# Minibinder edits at the erythropoietin interface

The target was erythropoietin from perching birds (Passeriformes).

Target sequence: MERFILEARDAERGTAGCGPHCDLPEAVAVPDPGVNFNLWRSLDAGSRAQEVARGQAALAAAVLRARELLRDPRVRPSLDRAYGAARSLARLLRGLPAPAPPPASPPAPVRVRTLPRLLGVLSRFLRGKVRLYLADTCPR

Starting binder sequence: SLSSLLSLFVLDDEERKQMKKYMLEQIEEREREIRSGSSSSSSSSSSGSLSEEQQQRLADSIERYIDAIISVLKDAQ

All structures and binding effects described here were predicted by computation rather than measured in a laboratory.

## The binder's second and third helices

Round 1 changed binder glutamate 15 to aspartate and serine 49 to glycine. By the model, binding was about as likely as before, so the starting design remained the reference. The shorter acid kept the salt bridge to target Arg124, and position 49 still only grazed target Thr137.

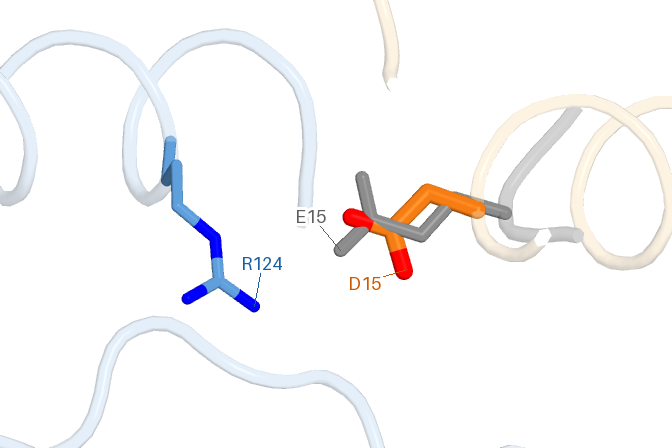
Glutamate 15 to aspartate beside target Arg124, with the old side chain gray, the new one orange and the target blue. Throughout, dashed lines are the polar contacts of just the one model drawn; the description keeps to bonds found in a majority of the models.

Round 2 changed serine 46 to leucine, glutamine 55 to tryptophan and tyrosine 65 to alanine. The model judged this variant more likely to bind, and it became the reference. Gln55 had rested against target Cys138; the larger Trp55 also covered Leu134 and Pro139 and hydrogen-bonded to the Leu134 backbone. Ala65 gave up the tyrosine's hydrogen bond to target Gln56 and its broad packing, while Leu46 made little contact. The binder shifted, perhaps because removing the ring let it settle differently.

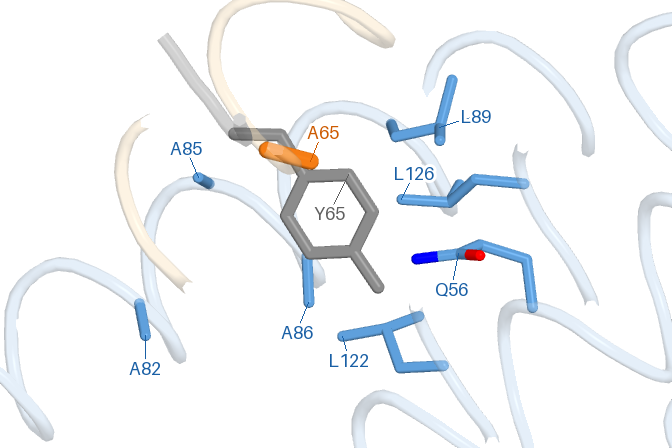
Tyrosine 65 to alanine, with target Gln56, Ala85, Leu89 and Leu126.

Round 3 changed glutamine 18 to phenylalanine, leucine 58 to phenylalanine and valine 72 to alanine. Predicted binding became far less likely, and the reference stood. No reliable complex emerged. Binder Leu58 had nestled against target Leu92, Leu93 and Leu134, and Val72 against Leu79, Leu115 and Leu119, so crowding one patch or underfilling the other may have contributed.

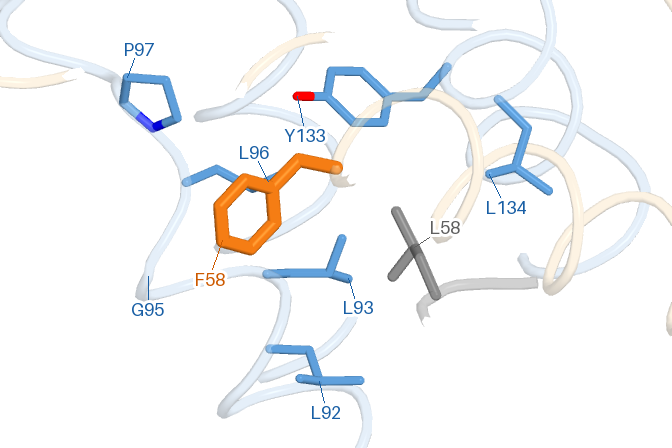
Leucine 58 to phenylalanine, overlaid on the earlier pose, with target Leu92, Leu93 and Leu134.

Round 4 changed leucine 5 to asparagine, glutamate 25 to glutamine and leucine 58 to glutamate. This variant was also far less likely to bind, by the model, and was dropped. Its placement was uncertain, but the edits removed the charge that paired with target Arg41 and put an acid where leucine had met nonpolar target residues.

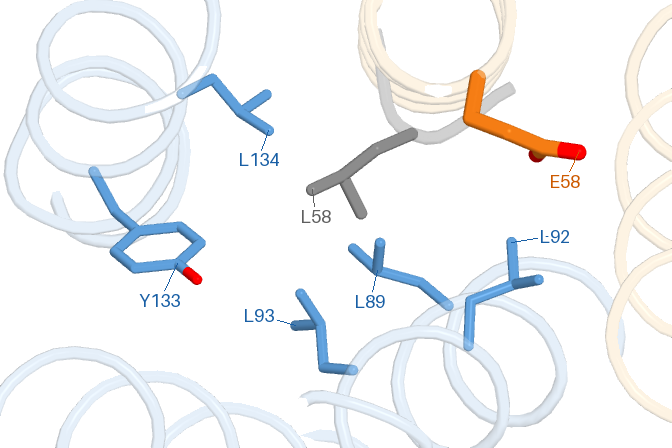
Leucine 58 to glutamate, with target Leu89, Leu92, Leu93 and Leu134.

Round 5 changed arginine 57 to histidine and leucine 73 to lysine. The modelled likelihood of binding hardly moved, and neither edit was kept. His57 leaned on target Leu92, which the arginine had only brushed. Lys73 lost target Ala11 and Pro116 but retained Leu119, plausibly through its hydrocarbon stem.

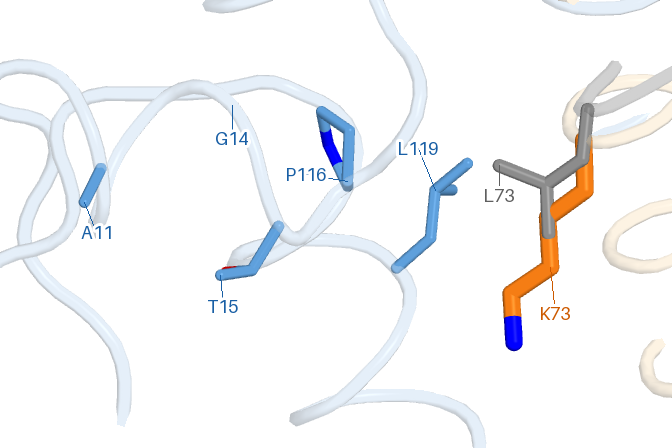
Leucine 73 to lysine, with target Ala11, Pro116 and Leu119.

Round 6 changed arginine 30 to leucine, alanine 65 to isoleucine, alanine 68 to tyrosine and serine 71 to glutamine. The model rated binding far less likely, leaving the reference unchanged, and could not place the binder reliably. Leucine could not reproduce Arg30's side-chain hydrogen bond to the target Asp136 backbone, and tyrosine may not have fitted where Ala68 met target Ala82.

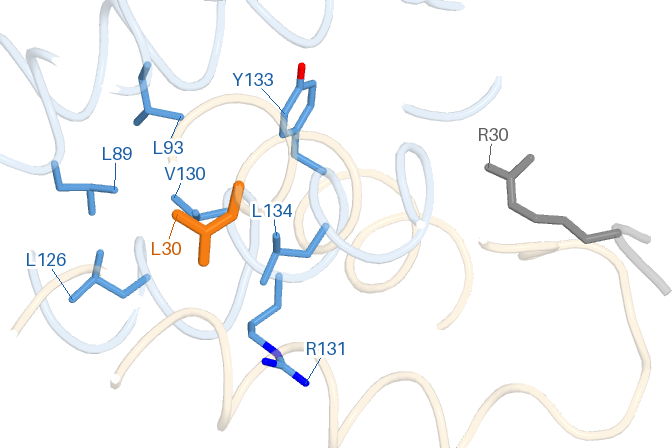
Arginine 30 to leucine, overlaid on the earlier pose, with target Val130, Arg131 and Leu134.

Round 7 changed serine 7 to isoleucine, methionine 23 to phenylalanine, arginine 30 to histidine and alanine 68 to histidine. The variant was predicted to be far less likely to bind and was discarded. Without a dependable pose, the cause was unclear, although rigid rings had replaced both flexible Met23, against target Arg131 and Ala135, and small Ala68.

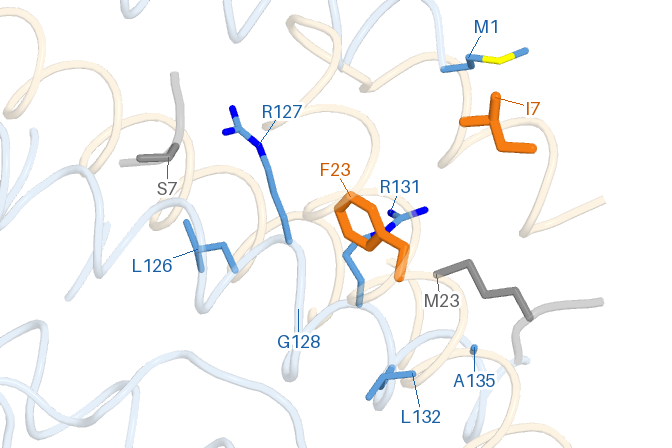
Methionine 23 to phenylalanine and serine 7 to isoleucine, overlaid on the earlier pose, with target Arg127, Arg131 and Ala135.

## The first helix and the target's C-terminal region

Round 8 changed phenylalanine 9 to asparagine, glutamate 25 to aspartate and glutamine 77 to tyrosine. Binding was far less likely, by the model, so the reference held. Phe9 had packed on target residues including Pro116, Leu119 and Gly120, with backbone hydrogen bonds to Ser123 and Arg127. In the shifted pose, polar Asn9 made no lasting contact, Asp25 lost the salt bridge to target Arg41, and Tyr77 only skimmed the surface.

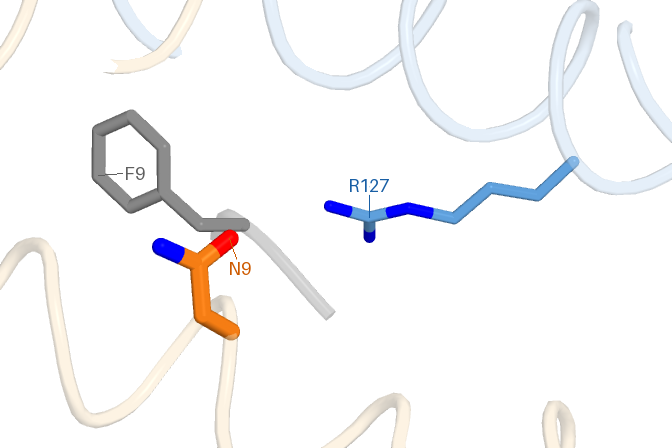
Phenylalanine 9 to asparagine, with the old binder overlaid on the new pose, near target Arg127.

Round 9 changed isoleucine 34 to arginine, alanine 59 to serine, serine 61 to alanine and isoleucine 62 to tyrosine. The model found binding more likely, and all four edits entered the reference. Tyr62 traded target Leu89 for Leu126 while keeping Val130 and Leu134, a nonpolar surface suited to a broad ring. Ala61 stayed on target Leu89, and positions 34 and 59 remained peripheral. A new salt bridge between binder Glu52 and target Arg140 may also have helped.

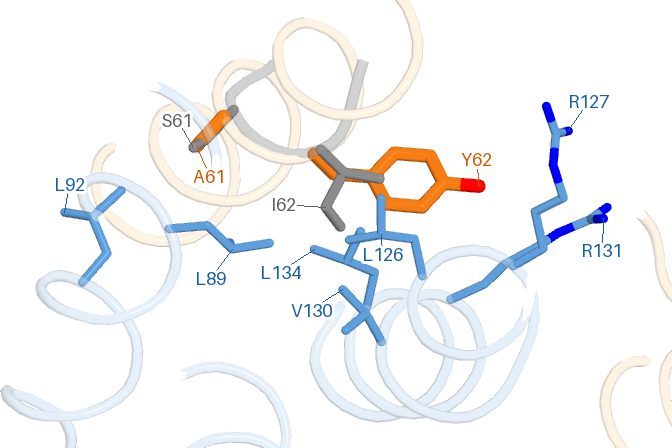
Isoleucine 62 to tyrosine and serine 61 to alanine, with target Leu89, Leu126, Val130 and Leu134.

Round 10 changed glutamine 26 to alanine, serine 49 to histidine, leucine 50 to histidine and alanine 68 to tyrosine. The predicted chance of binding fell sharply, no trustworthy pose formed, and the edits were set aside. Ser49 had hydrogen-bonded to the target Cys138 backbone, and Leu50 had packed on target Leu96 and Thr137. Histidines may have disturbed this loop, though bulk at position 68 was again a possible cause.

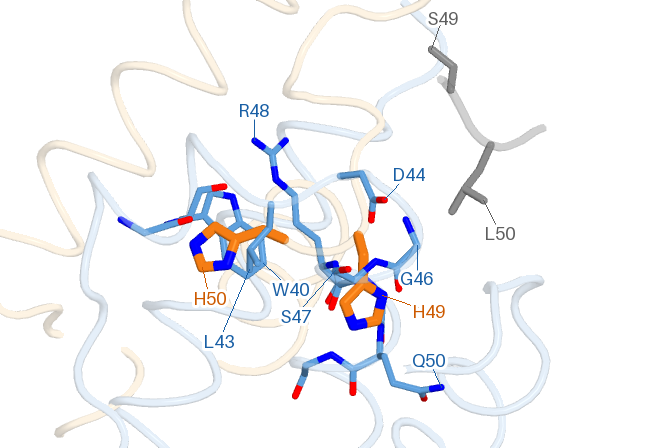
Leucine 50 and serine 49 to histidine, overlaid on the earlier pose, with target Trp40, Leu43 and Arg48.

Round 11 changed serine 3 to alanine and phenylalanine 9 to leucine. This design was more likely to bind, by the model, and replaced the reference. Position 3 stayed clear of the target. Leu9 kept the backbone hydrogen bonds to target Ser123 and Arg127 and now packed on Ser123. Binder Leu5 and Leu8 took over contact with target Pro116, suggesting that the smaller residue let the first helix seat better.

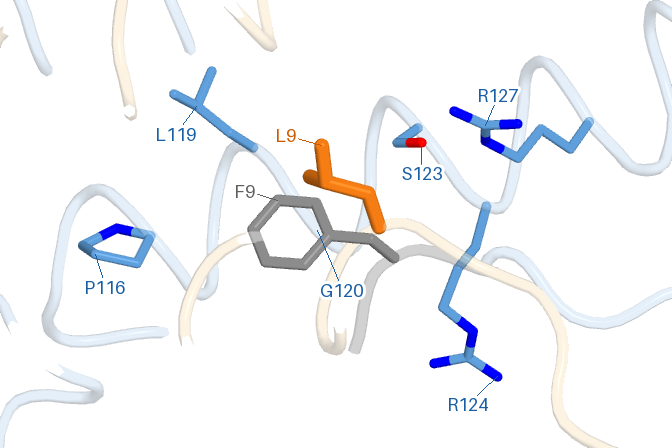
Phenylalanine 9 to leucine, with target Pro116, Ser123 and Arg127.

## Packing along the first and third helices

Round 12 changed leucine 5 to phenylalanine, glutamate 25 to aspartate, alanine 68 to leucine and isoleucine 69 to glutamate. The model made binding far less likely, and the reference was retained. Phe5 lost the leucine's contacts with target Ala16, Gly17 and Pro116. Glu69 left target Leu119 and Leu122 for a salt bridge with Arg127, which lost its hydrogen bond to binder Leu9. Asp25 kept its salt bridge and Leu68 broadened its packing, apparently without compensating.

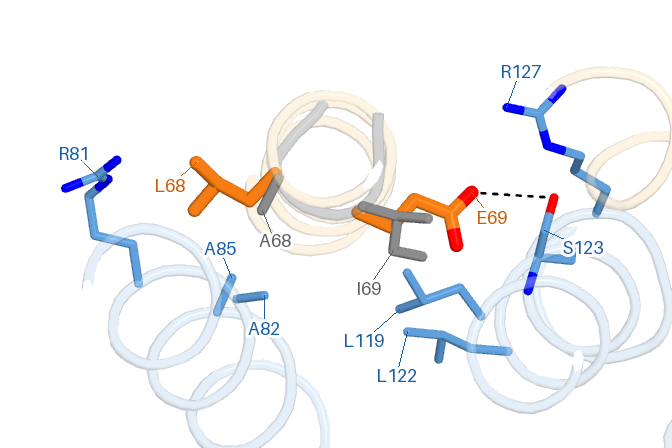
Isoleucine 69 to glutamate and alanine 68 to leucine, with target Ala82, Leu119, Leu122 and Arg127.

Round 13 changed leucine 9 to glutamine, glutamine 18 to tryptophan and arginine 30 to valine. Far less likely to bind in the prediction, the variant was not adopted. The binder shifted, Gln9 and Val30 had no stable contacts, and Trp18 met target Gly34 instead of Phe37. Binder Leu5 and Leu8 also left target Pro116, consistent with position 9 helping to anchor that helix.

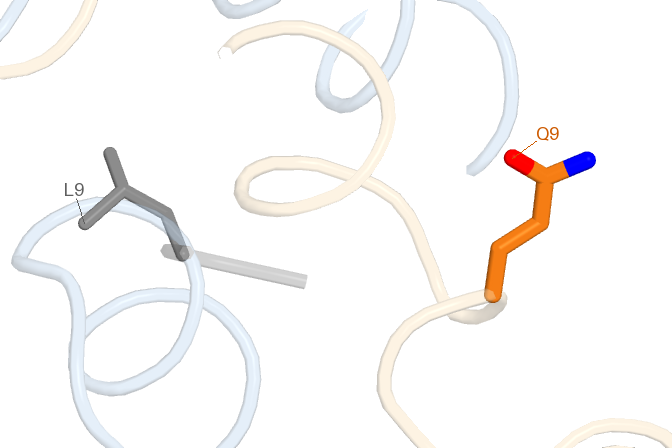
Leucine 9 to glutamine, with the old binder overlaid on the new pose and no target residue close enough to draw.

Round 14 changed leucine 50 to valine, valine 72 to glutamine and aspartate 75 to valine. Modelled binding became much less likely, so the reference stayed. Shorter Val50 lost target Leu96 and the backbone hydrogen bond with Thr137. Gln72 abandoned target Leu115 and Leu119 while hydrogen-bonding to Ser78 and Arg81, and Val75 lost the aspartate's bond to Ser78. The new polar contacts seemed a poor exchange for nonpolar packing.

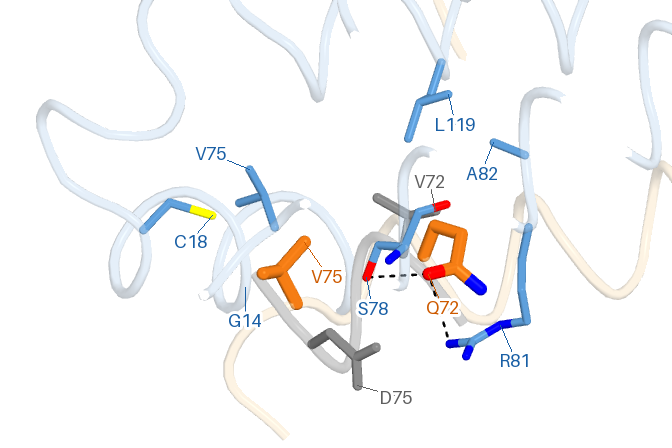
Valine 72 to glutamine and aspartate 75 to valine, with target Ser78, Arg81 and Leu119.

Round 15 changed leucine 5 to phenylalanine, arginine 30 to lysine and alanine 65 to arginine. By the model, the result was far less likely to bind, and it was not carried forward. Lys30 gained hydrogen bonds to the target backbone, and Arg65 one to target Ser88. However, the pose moved, Phe5 disengaged, and binder Leu9 lost its hold on target Ser123 and Arg127, possibly because the added bulk displaced the helices.

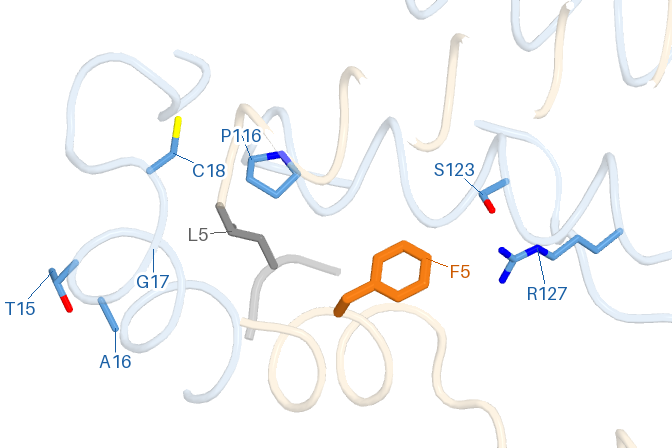
Leucine 5 to phenylalanine, with target Ala16, Gly17 and Pro116.

Round 16 changed leucine 5, methionine 19 and valine 72 to phenylalanine, and alanine 68 to serine. The model again found binding far less likely, and the reference remained. Positions 19, 68 and 72 kept their target partners, but Phe5 was again detached. Binder Leu8 lost target Pro116 and binder Leu73 lost target Leu119, hinting that the rings disturbed neighboring packing.

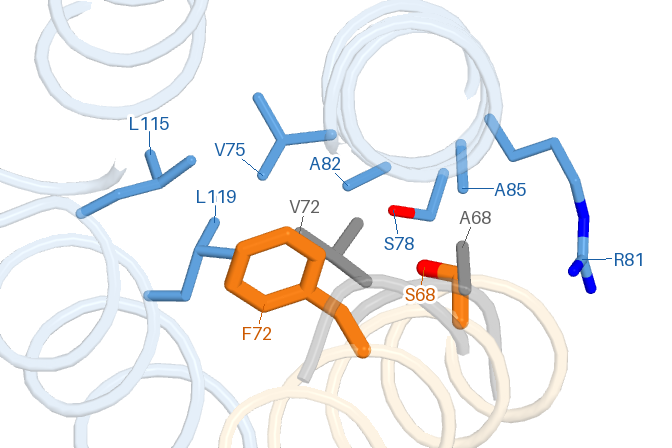
Valine 72 to phenylalanine and alanine 68 to serine, with target Ser78, Ala82, Leu115 and Leu119.

Round 17 changed leucine 9 to tyrosine, leucine 11 to aspartate and isoleucine 66 to glutamine. This variant was less likely to bind, by the model, and was not kept. Tyr9 touched target Gly120 but lost the backbone hydrogen bonds. Asp11 exchanged packing on target Arg124 and Arg127 for a salt bridge with target Arg9, and Gln66 left target Leu126 and Arg127 for Phe4. Loosened packing around Arg127 probably contributed.

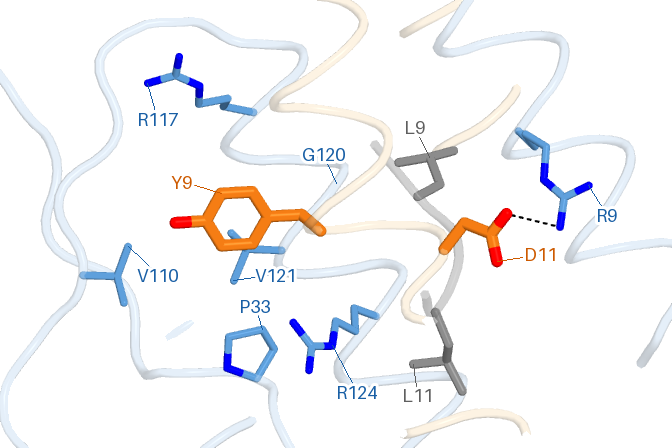
Leucine 9 to tyrosine and leucine 11 to aspartate, with the old binder overlaid on the new pose, near target Arg9, Gly120 and Arg124.

## The interface as a whole

The best design combined the edits of rounds 2, 9 and 11 and was far more likely to bind than the starting design, by the model.

Final binder sequence: SLASLLSLLVLDDEERKQMKKYMLEQIEERERERRSGSSSSSSSSLSGSLSEEQWQRLSDAYERAIDAIISVLKDAQ

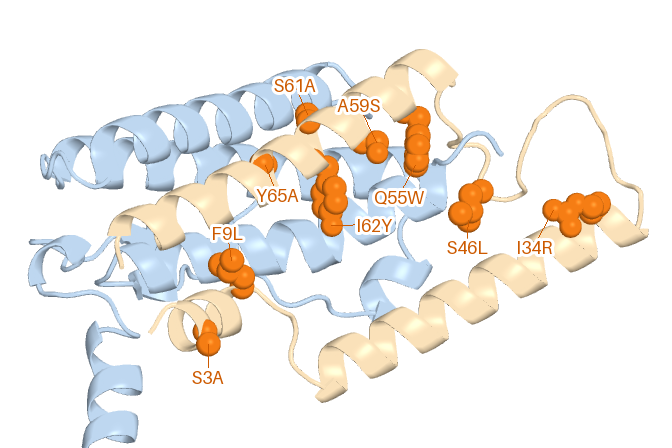
The final complex, with the target pale blue, the binder pale orange and side chains that differ from the start as orange spheres.

Because edits always came in groups, preferences at individual positions remained inferences. The predictions favored leucines at binder positions 5 and 9, against target Pro116 and Ser123, with the position 9 backbone bonded to Ser123 and Arg127. On the second helix, Met19, Tyr22 and Met23 together covered target Phe37, Trp40 and Leu132, flanked by acids at 15 and 25 paired with target Arg124 and Arg41.

The favored third helix placed aromatic residues at 55 and 62 around target Leu134, alanines at 61, 65 and 68, and aliphatic residues at 58, 66, 69 and 72 against the target's leucines, with Leu50 in the preceding loop. The predictions disfavored variants with polar residues at 9, 58, 69 or 72, phenylalanine at 5, or bulk at 65 or 68, even when these brought new hydrogen bonds or salt bridges.